# Changing an antibody Fv against a DUF3224 protein

The target is a DUF3224 domain-containing protein from Actinomycetes: MVEIGELLTEERGRTVGRRVVAIEGGAVKVEVTFHARGVHKGAAYENIGTYWSVAHPGGALYSEWMGGMKTDHGAGLATWRGFGAGRLGEGDVRTYRGSIITENATGELASLTGVLAIFEFSIDDNGDMLRRTWELS

The starting Fv, numbered sequentially along each chain, is: VH: QITLKESGPTLVKPTQTLTLTCTVSGFSLTRFGVHWIRQPPGKALEWLGVISSYDGKYYNAAFMSRLTITKDNSKNQVVLTMNNMDPVDTATYYCAREHHYSFFSAYWGQGTLVTVSS VL: DIQMTQSPSSLSASVGDRVTITCKASQDITYWLAWYQQKPGKAPKLLIYDADHRHTGVPDRFSGSGYGTDFTFTISSLQPEDIATYFCQQNSRGTSTFGQGTKLEIK

The predicted pose of the binder on its target:
């Protein structure tokens, strides 16, 4: 049985860039980069993430995600990648949910290596974002 | 309706241990961190520490030797314990919840004045 | 440990004036800075988070700017109800520091 487990990370930040990177099936493919600050088991880190998304009929958003994390004192490093789905909401809030795998994690982040996580990511029309990840077990 | 309320003794003698409880409602302690901040009368705000949504803790280095923050998620309570109180610790003590999109404090309790005197 | 130096320590201005308060961080904090308003006997209110984002319900006469070490808070047209002490706060590295505050009075 698949269950949602422990909260692994919580991070907040903002969009630092957007660009159109392709047109697919008449829809614009948009790449978004965000910069966030978060915590994992008491260790503070910064994360730079990039995702791109394509809107589909009915308001569904399909997305691919990647990024890197560095703890504040630099001993912890990690890379991560994922896939997600989302919807346009009221007030231009977008919410994405999906899965993330963390690779090459060191130091304070080492316990993230090999862990399959689910994420919840929200972003508003001002570019503010919140992401939480939980262990999927 | 997000609320936070500080409770505990208002008078403490020097060397005693202060215990303050922050009772929260309208949100889950498993989703938002709670900060403790104090303000001596007529002086600046001083950040004391935070307990995060997953029980991670950070303390102001000036207080970390005598400060403990704990929580009970099921009781909606966050507890501040500060040992070896001194008259200079006389202050209004606040608990506050983080903003939805930031780690800054968006929702504050009304505060409780703690006086440390003989 | 990151120190926040806020200036001026006090300020008098007239209704309608543009008011500017600054904070300087001892180290690069990127944009992890907030501004609070505190009226006598009350808890602080968050006005601006992450340098330049207004908290919900904050009037648009309040704004913030800055990146790195130098940050500015502006009231575009001072109102009588803006009498308060204003504080900046950084939280860039897991711990946090407040500035010493700026007391704002109406002439």
């Amino acid at each position: 049985m698949v269950e949602i487990g422990e909260l692994l990370t919580e991070e907040r930040g903002r969009t630092v860039g957007r660009r159109v990177v392709a047109i697919e099936g008449g829809a614009v493919k948009v790449e978004v980069t965000f910069h966030a600050r978060g915590v994992h088991k008491g260790a503070a880190y910064e994360n730079i993430g990039t995702y791109w998304s394509v809107a589909h009929p009915g308001g569904a958003l399909y997305s691919e995600w990647m990024g890197g994390m560095k703890t504040d004192h630099g001993a912890g490093l990690a890379t991560w990648r994922g896939f997600g789905a989302g919807r346009l909401g009221e007030g231009d809030v977008r919410t994405y949910r999906g899965s993330i795998i963390t690779e090459n994690a060191t130091g304070e982040l080492a316990s993230l290596t090999g862990v399959l996580a689910i994420f919840e990511f929200s972003i508003d029309d001002n570019g503010d974002m919140l992401r939480r990840t939980w262990e999927l077990s | 309706q997000i609320t936070l309320k500080e409770s505990g003794p208002t008078l403490v003698k020097p060397t005693q241990t202060l215990t303050l409880t922050c009772t929260v409602s309208g949100f889950s302690l498993t989703r938002f961190g709670v900060h403790w901040i104090r303000q001596p009368p007529g002086k600046a705000l001083e950040w004391l520490g935070v307990i995060s949504s997953y029980d991670g803790k950070y303390y102001n280095a000036a207080f970390m030797s005598r400060l403990t923050i704990t929580k009970d998620n099921s009781k909606n309570q966050v507890v501040l314990t500060m040992n070896n109180m001194d008259p200079v610790d006389t202050a209004t003590y606040y608990c506050a919840r983080e903003h939805h999109y930031s780690f800054f404090s968006a929702y504050w309790g009304q505060g409780t004045l703690v006086t440390v005197s003989s | 440990d990151i120190q926040m130096t806020q200036s001026p320590s006090s300020l008098s201005a007239s209704v309608g004036d543009r008011v500017t308060i600054t904070c300087k961080a001892s180290q690069d904090i990127t944009y992890w800075l907030a501004w609070y308003q505190q009226k006598p006997g009350k808890a602080p209110k968050l006005l601006i988070y992450d340098a330049d984002h207004r908290h919900t319900g904050v009037p648009d006469r309040f704004s913030g700017s800055g990146y790195g070490t130098d940050f500015t808070f502006t009231i575009s047209s001072l109102q009588p109800e803006d009498i308060a002490t204003y504080f900046c706060q950084q939280n860039s590295r897991g711990t946090s520091t407040f500035g010493q505050g700026t007391k704002l009075e109406i002439k």

All structures and binding effects here are predicted by a model, and none has been measured.

1. What does heavy-chain R31E/S102E do by placing acids in CDR-H1 and CDR-H3? Predicted affinity falls. In the parent, here the starting Fv, heavy-chain R31 forms a salt bridge with target E120 and lies against target R132, while heavy-chain S102 only grazes target R12. The mutant cannot be placed reliably. Repulsion from target E120 is plausible, but the two changes are not separated.

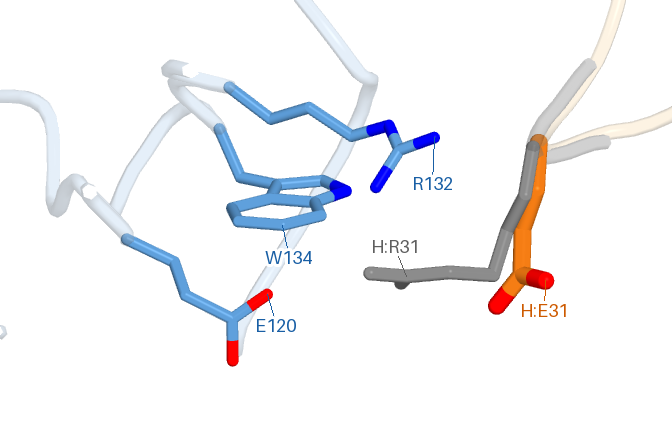
Heavy-chain R31E, overlaid on the parent's pose, with the old side chain gray, the new one orange and target E120, R132 and W134 blue. The close-ups each come from a single predicted structure, whose polar contacts are dashed; the text goes by what most predictions agree on, which may be fewer bonds.

2. How does heavy-chain F32D, in CDR-H1, fare? It scores far below the parent. The phenylalanine hardly reaches target R12 and R132, and the mutant has no dependable pose, so contacts explain little. The ring may support the antibody's own loops.

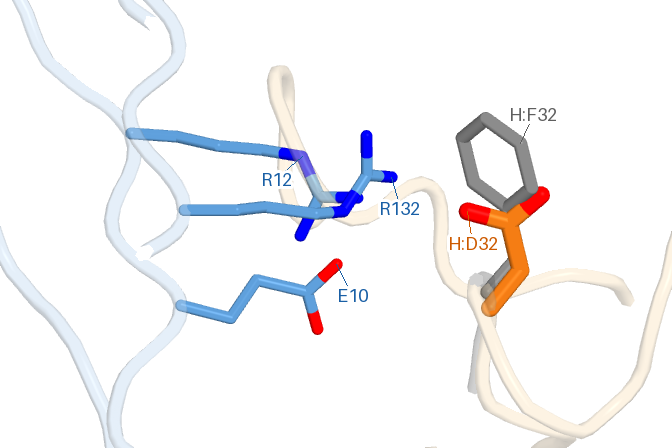
Heavy-chain F32D, overlaid on the parent's pose, with target E10, R12 and R132.

3. What about a lone acid in CDR-H3, heavy-chain S102D? It is predicted to be strongly deleterious. Pairing with nearby target R12 looks possible, yet the model finds no convincing complex. Perhaps the aspartate loses its surrounding water without reaching a good salt-bridge geometry.

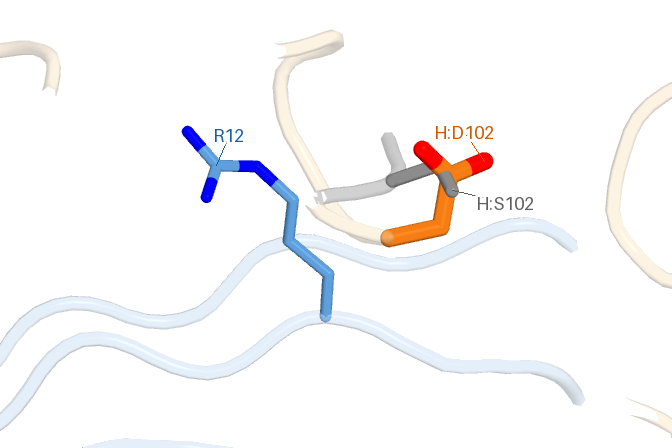
Heavy-chain S102D, overlaid on the parent's pose, beside target R12.

4. What follows when heavy-chain F103Q trades a CDR-H3 ring for an amide? The mutant is much less likely to bind, by the model. The phenylalanine rests against target R12, whereas the glutamine's placement is uncertain. Aromatic faces suit arginine, and that pairing is probably missed.

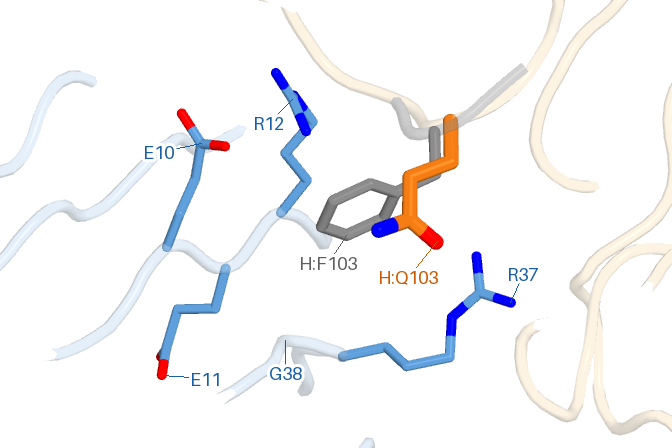
Heavy-chain F103Q among target E10, E11, R12, R37 and G38.

5. How does heavy-chain Y101K, in the same loop, compare with the parent? Predicted affinity falls sharply. The tyrosine covers target D124, D128, M129 and L130. Lysine could in principle pair with the aspartates, but no clear binding mode emerges, suggesting that this patch needs a broad ring more than a positive charge.

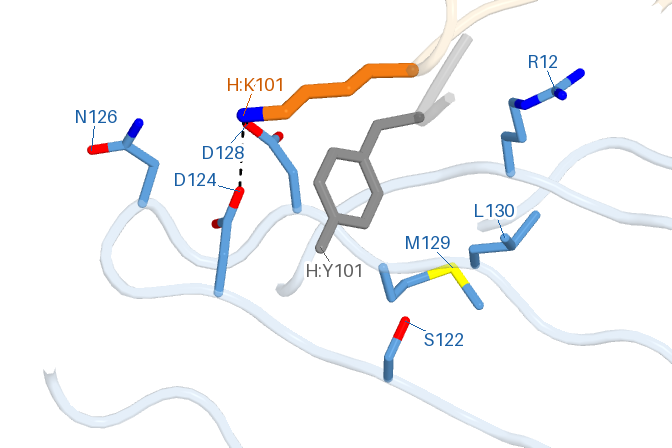
Heavy-chain Y101K near target D124, D128, M129 and L130.

6. What happens with heavy-chain F103W/light-chain H53R? The pair is predicted to be beneficial and becomes the parent. The tryptophan extends packing from target R12 to E10 and E11, and hydrogen-bonds to the target R37 backbone. In CDR-L2, histidine's hydrogen bonds to target R14 and D128 give way to arginine's salt bridge with D128 and hydrogen bond to the target N126 backbone, though its charge sits near R14. Either change could supply the gain.

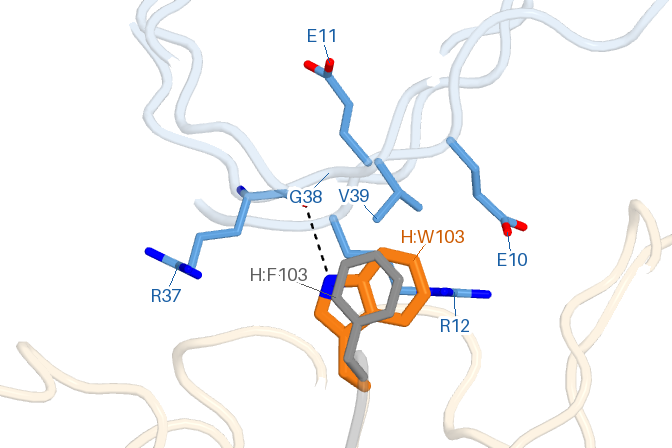
Heavy-chain F103W with target E10, E11, R12 and R37.

7. Does a longer neutral side chain, heavy-chain S102Q, make a difference? It scores below the new parent. Glutamine merely brushes target R12 and G13, while hydrogen bonds from heavy-chain S53 to target E10 and from heavy-chain W103 to the target R37 backbone disappear. The extra length may nudge its neighbors out of position.

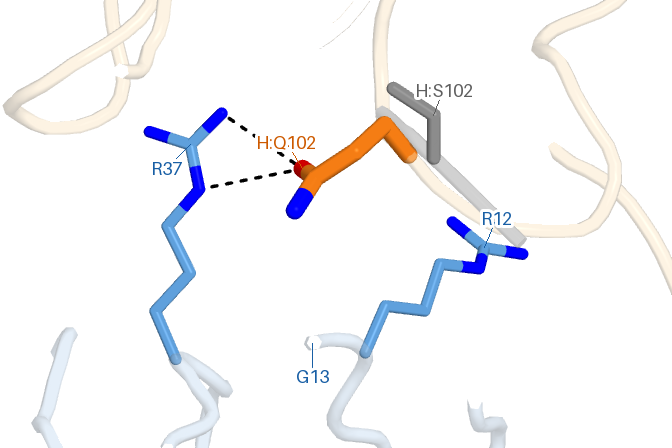
Heavy-chain S102Q beside target R12, G13 and R37.

8. What does a smaller ring do in heavy-chain W103H? It is predicted to be very harmful, and the model cannot settle on a pose. Histidine is aromatic and can donate a hydrogen bond, but it is probably too small and polar to replace tryptophan across target E10, E11 and R12.

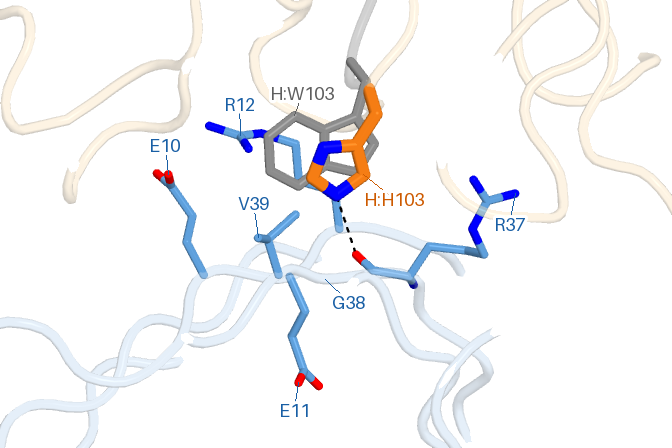
Heavy-chain W103H with target E10, E11, R12 and R37.

9. And a larger ring in CDR-H3, heavy-chain H100Y? The change is predicted to be neutral, so the parent stays. Both residues lie against target L130 and make a backbone hydrogen bond to target R12. New contacts from light-chain Y31 and W32 bring no evident benefit.

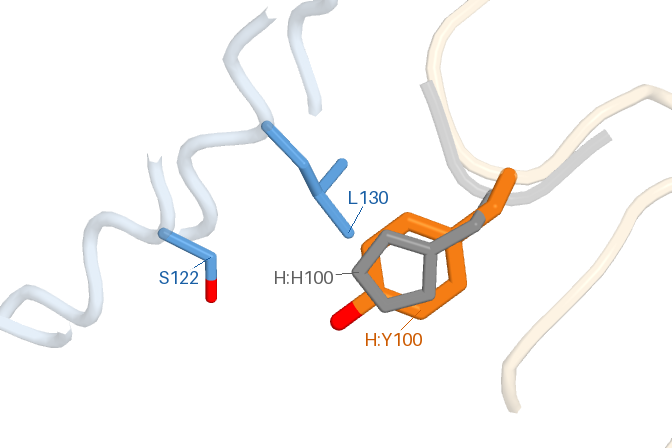
Heavy-chain H100Y near target S122 and L130.

10. What is the effect of an acid in heavy-chain W103D? Predicted affinity falls steeply. The aspartate does form salt bridges with target R12 and R37, but tryptophan's broad packing and its hydrogen bond to the target backbone are gone. Charge pairing apparently cannot pay for that loss.

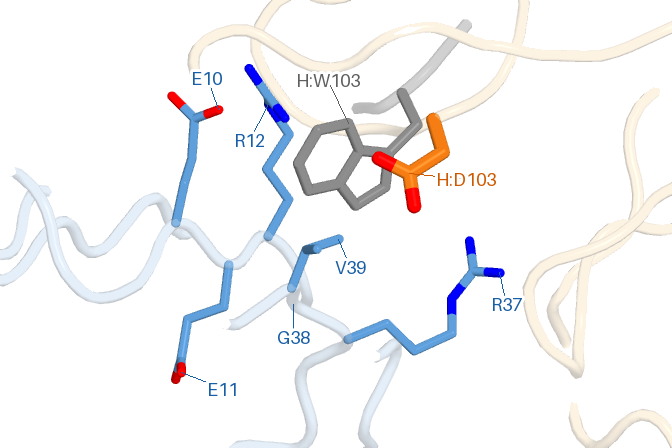
Heavy-chain W103D among target E10, E11, R12 and R37.

11. Where does heavy-chain H100Q/S102W land? It scores far below the parent, with no trustworthy structure for the complex. Tryptophan may crowd the serine's place beside target R12, which would fit the glutamine result there, but heavy-chain H100Q may also contribute.

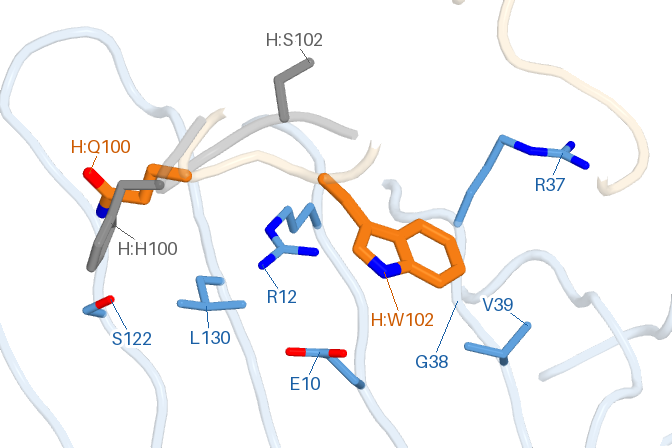
Heavy-chain H100Q/S102W, overlaid on the parent's pose, with target E10, R12, R37 and L130.

12. What comes of heavy-chain F32Q/S102D? By the model, this mutant is far less likely to bind, and its position on the target is unresolved. Both original residues only skim target R12. The aspartate already scores poorly alone in the starting Fv, so the glutamine's share is unknown.

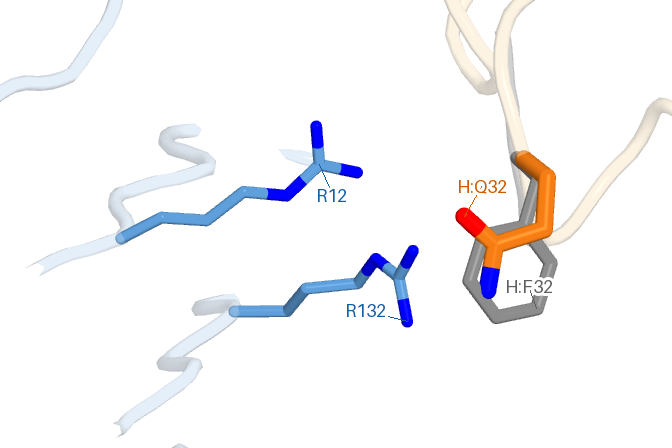
Heavy-chain F32Q near target R12 and R132.

13. How does CDR-L1 respond to light-chain T30F? Predicted affinity rises, and the change is carried forward. Threonine has no lasting contact with the target, whereas phenylalanine lies against target H35, plausibly a favorable meeting of rings. Light-chain Y31 loses a hydrogen bond to that histidine, but heavy-chain Y54 gains contacts with target H40 and the K41 backbone.

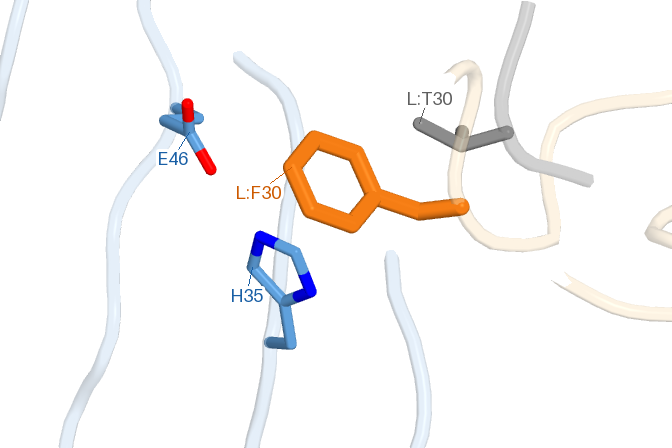
Light-chain T30F beside target H35 and E46.

14. What if heavy-chain Y101W exchanges one aromatic for another? It is predicted to be helpful and joins the parent. Tryptophan keeps the contacts with target D124, D128, M129 and L130 and adds target V93, S122 and I123. Wider coverage of this partly hydrophobic patch is the likely reason, consistent with lysine's poor showing.

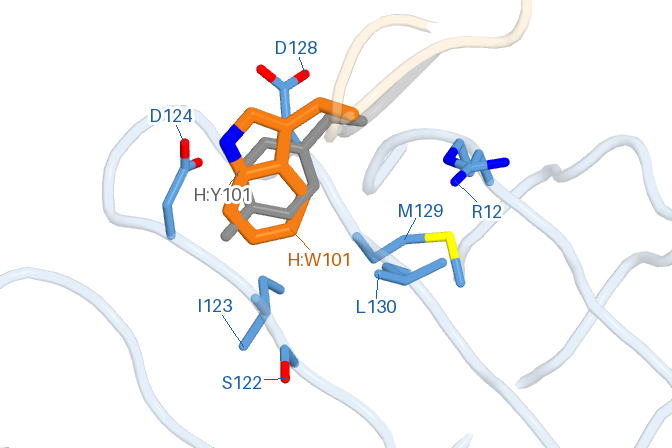
Heavy-chain Y101W with target S122, I123, D124, D128, M129 and L130.

15. What does heavy-chain Y58S do in CDR-H2? It is predicted to be harmless, though it is not kept. The tyrosine lies along target G42, A43 and A44 and hydrogen-bonds to their backbone, while serine makes no persistent contact. The contacts do not explain why so little changes.

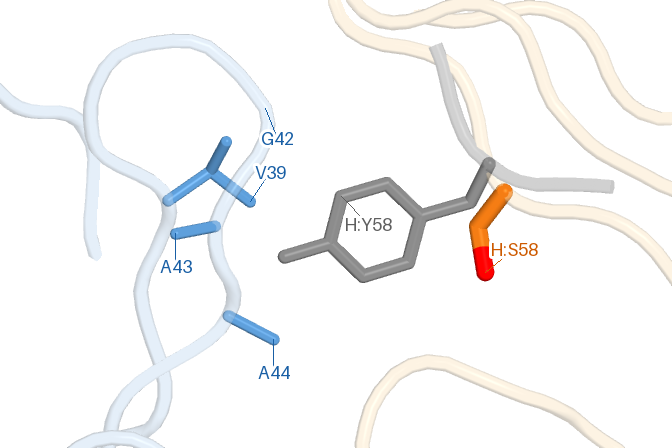
Heavy-chain Y58S near target V39, G42, A43 and A44.

16. How does an aliphatic side chain fare in heavy-chain H100L? It scores about level with the parent, which is retained. The backbone hydrogen bond to target R12 survives, as it does with tyrosine, so this position seems to work mainly through its backbone.

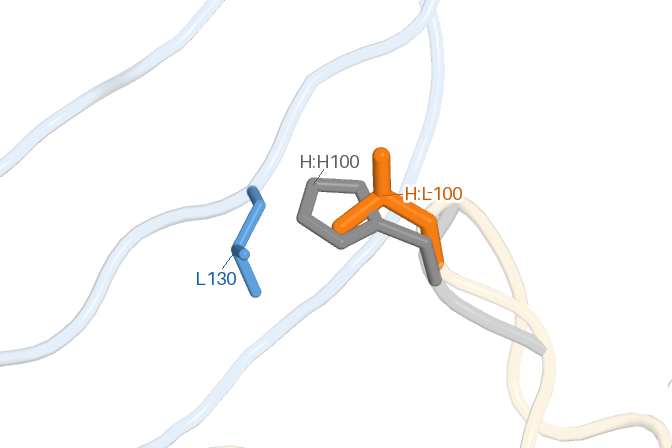
Heavy-chain H100L beside target L130.

17. What results from light-chain W32N/D52W, spanning CDR-L1 and CDR-L2? The pair is predicted to be highly deleterious. In the parent, light-chain W32 covers target H35, A36 and R37, and light-chain D52 forms a salt bridge with target R14. The mutant has no credible docked structure, and losing either interaction, or both, could be responsible.

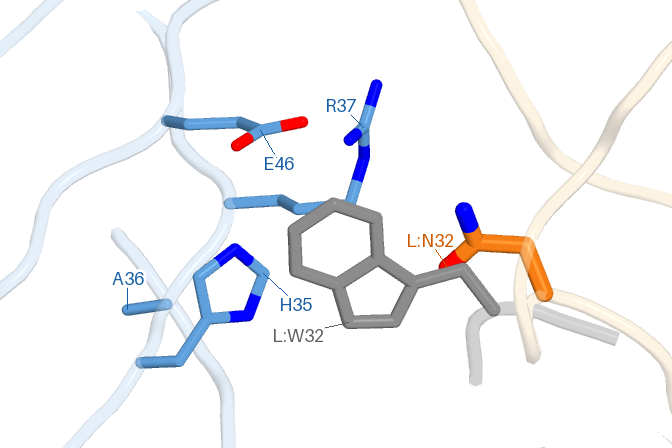
Light-chain W32N with target H35, A36, R37 and E46.

The best design carries heavy-chain Y101W/F103W and light-chain T30F/H53R, and its predicted affinity is far above that of the starting Fv: VH: QITLKESGPTLVKPTQTLTLTCTVSGFSLTRFGVHWIRQPPGKALEWLGVISSYDGKYYNAAFMSRLTITKDNSKNQVVLTMNNMDPVDTATYYCAREHHWSWFSAYWGQGTLVTVSS VL: DIQMTQSPSSLSASVGDRVTITCKASQDIFYWLAWYQQKPGKAPKLLIYDADRRHTGVPDRFSGSGYGTDFTFTISSLQPEDIATYFCQQNSRGTSTFGQGTKLEIK

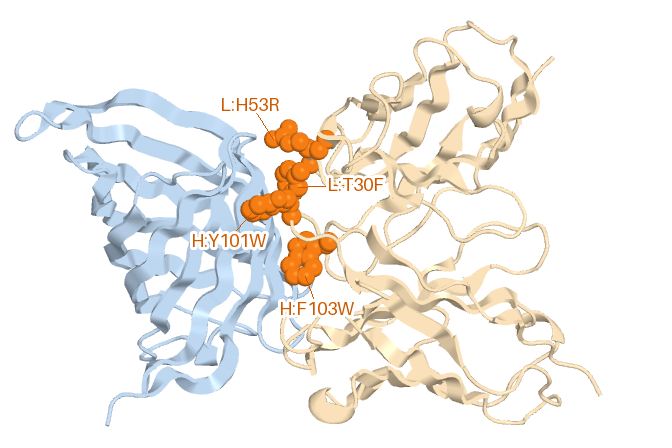
The final complex, with the target pale blue, the binder pale orange and side chains that differ from the start as orange spheres.

The predictions favor broad aromatic side chains against this target's strands. Heavy-chain W101 covers the patch around target I123 and L130, heavy-chain W103 spans target E10 to R12 and bonds to the R37 backbone, and light-chain F30 meets target H35. They also support light-chain R53 opposite target D128, light-chain W32 against target H35 to R37, and light-chain D52 opposite target R14, although each of these is tested only alongside another change.

The model prefers keeping phenylalanine at heavy-chain 32 and a small serine at heavy-chain 102, despite their scant contacts, while heavy-chain 58 and 100 accept the single changes tried. It disfavors smaller or more polar replacements for the rings at heavy-chain 101 and 103, and added bulk at heavy-chain 102. It also disfavors acids at heavy-chain 32, 102 and 103, however inviting the nearby target arginines look.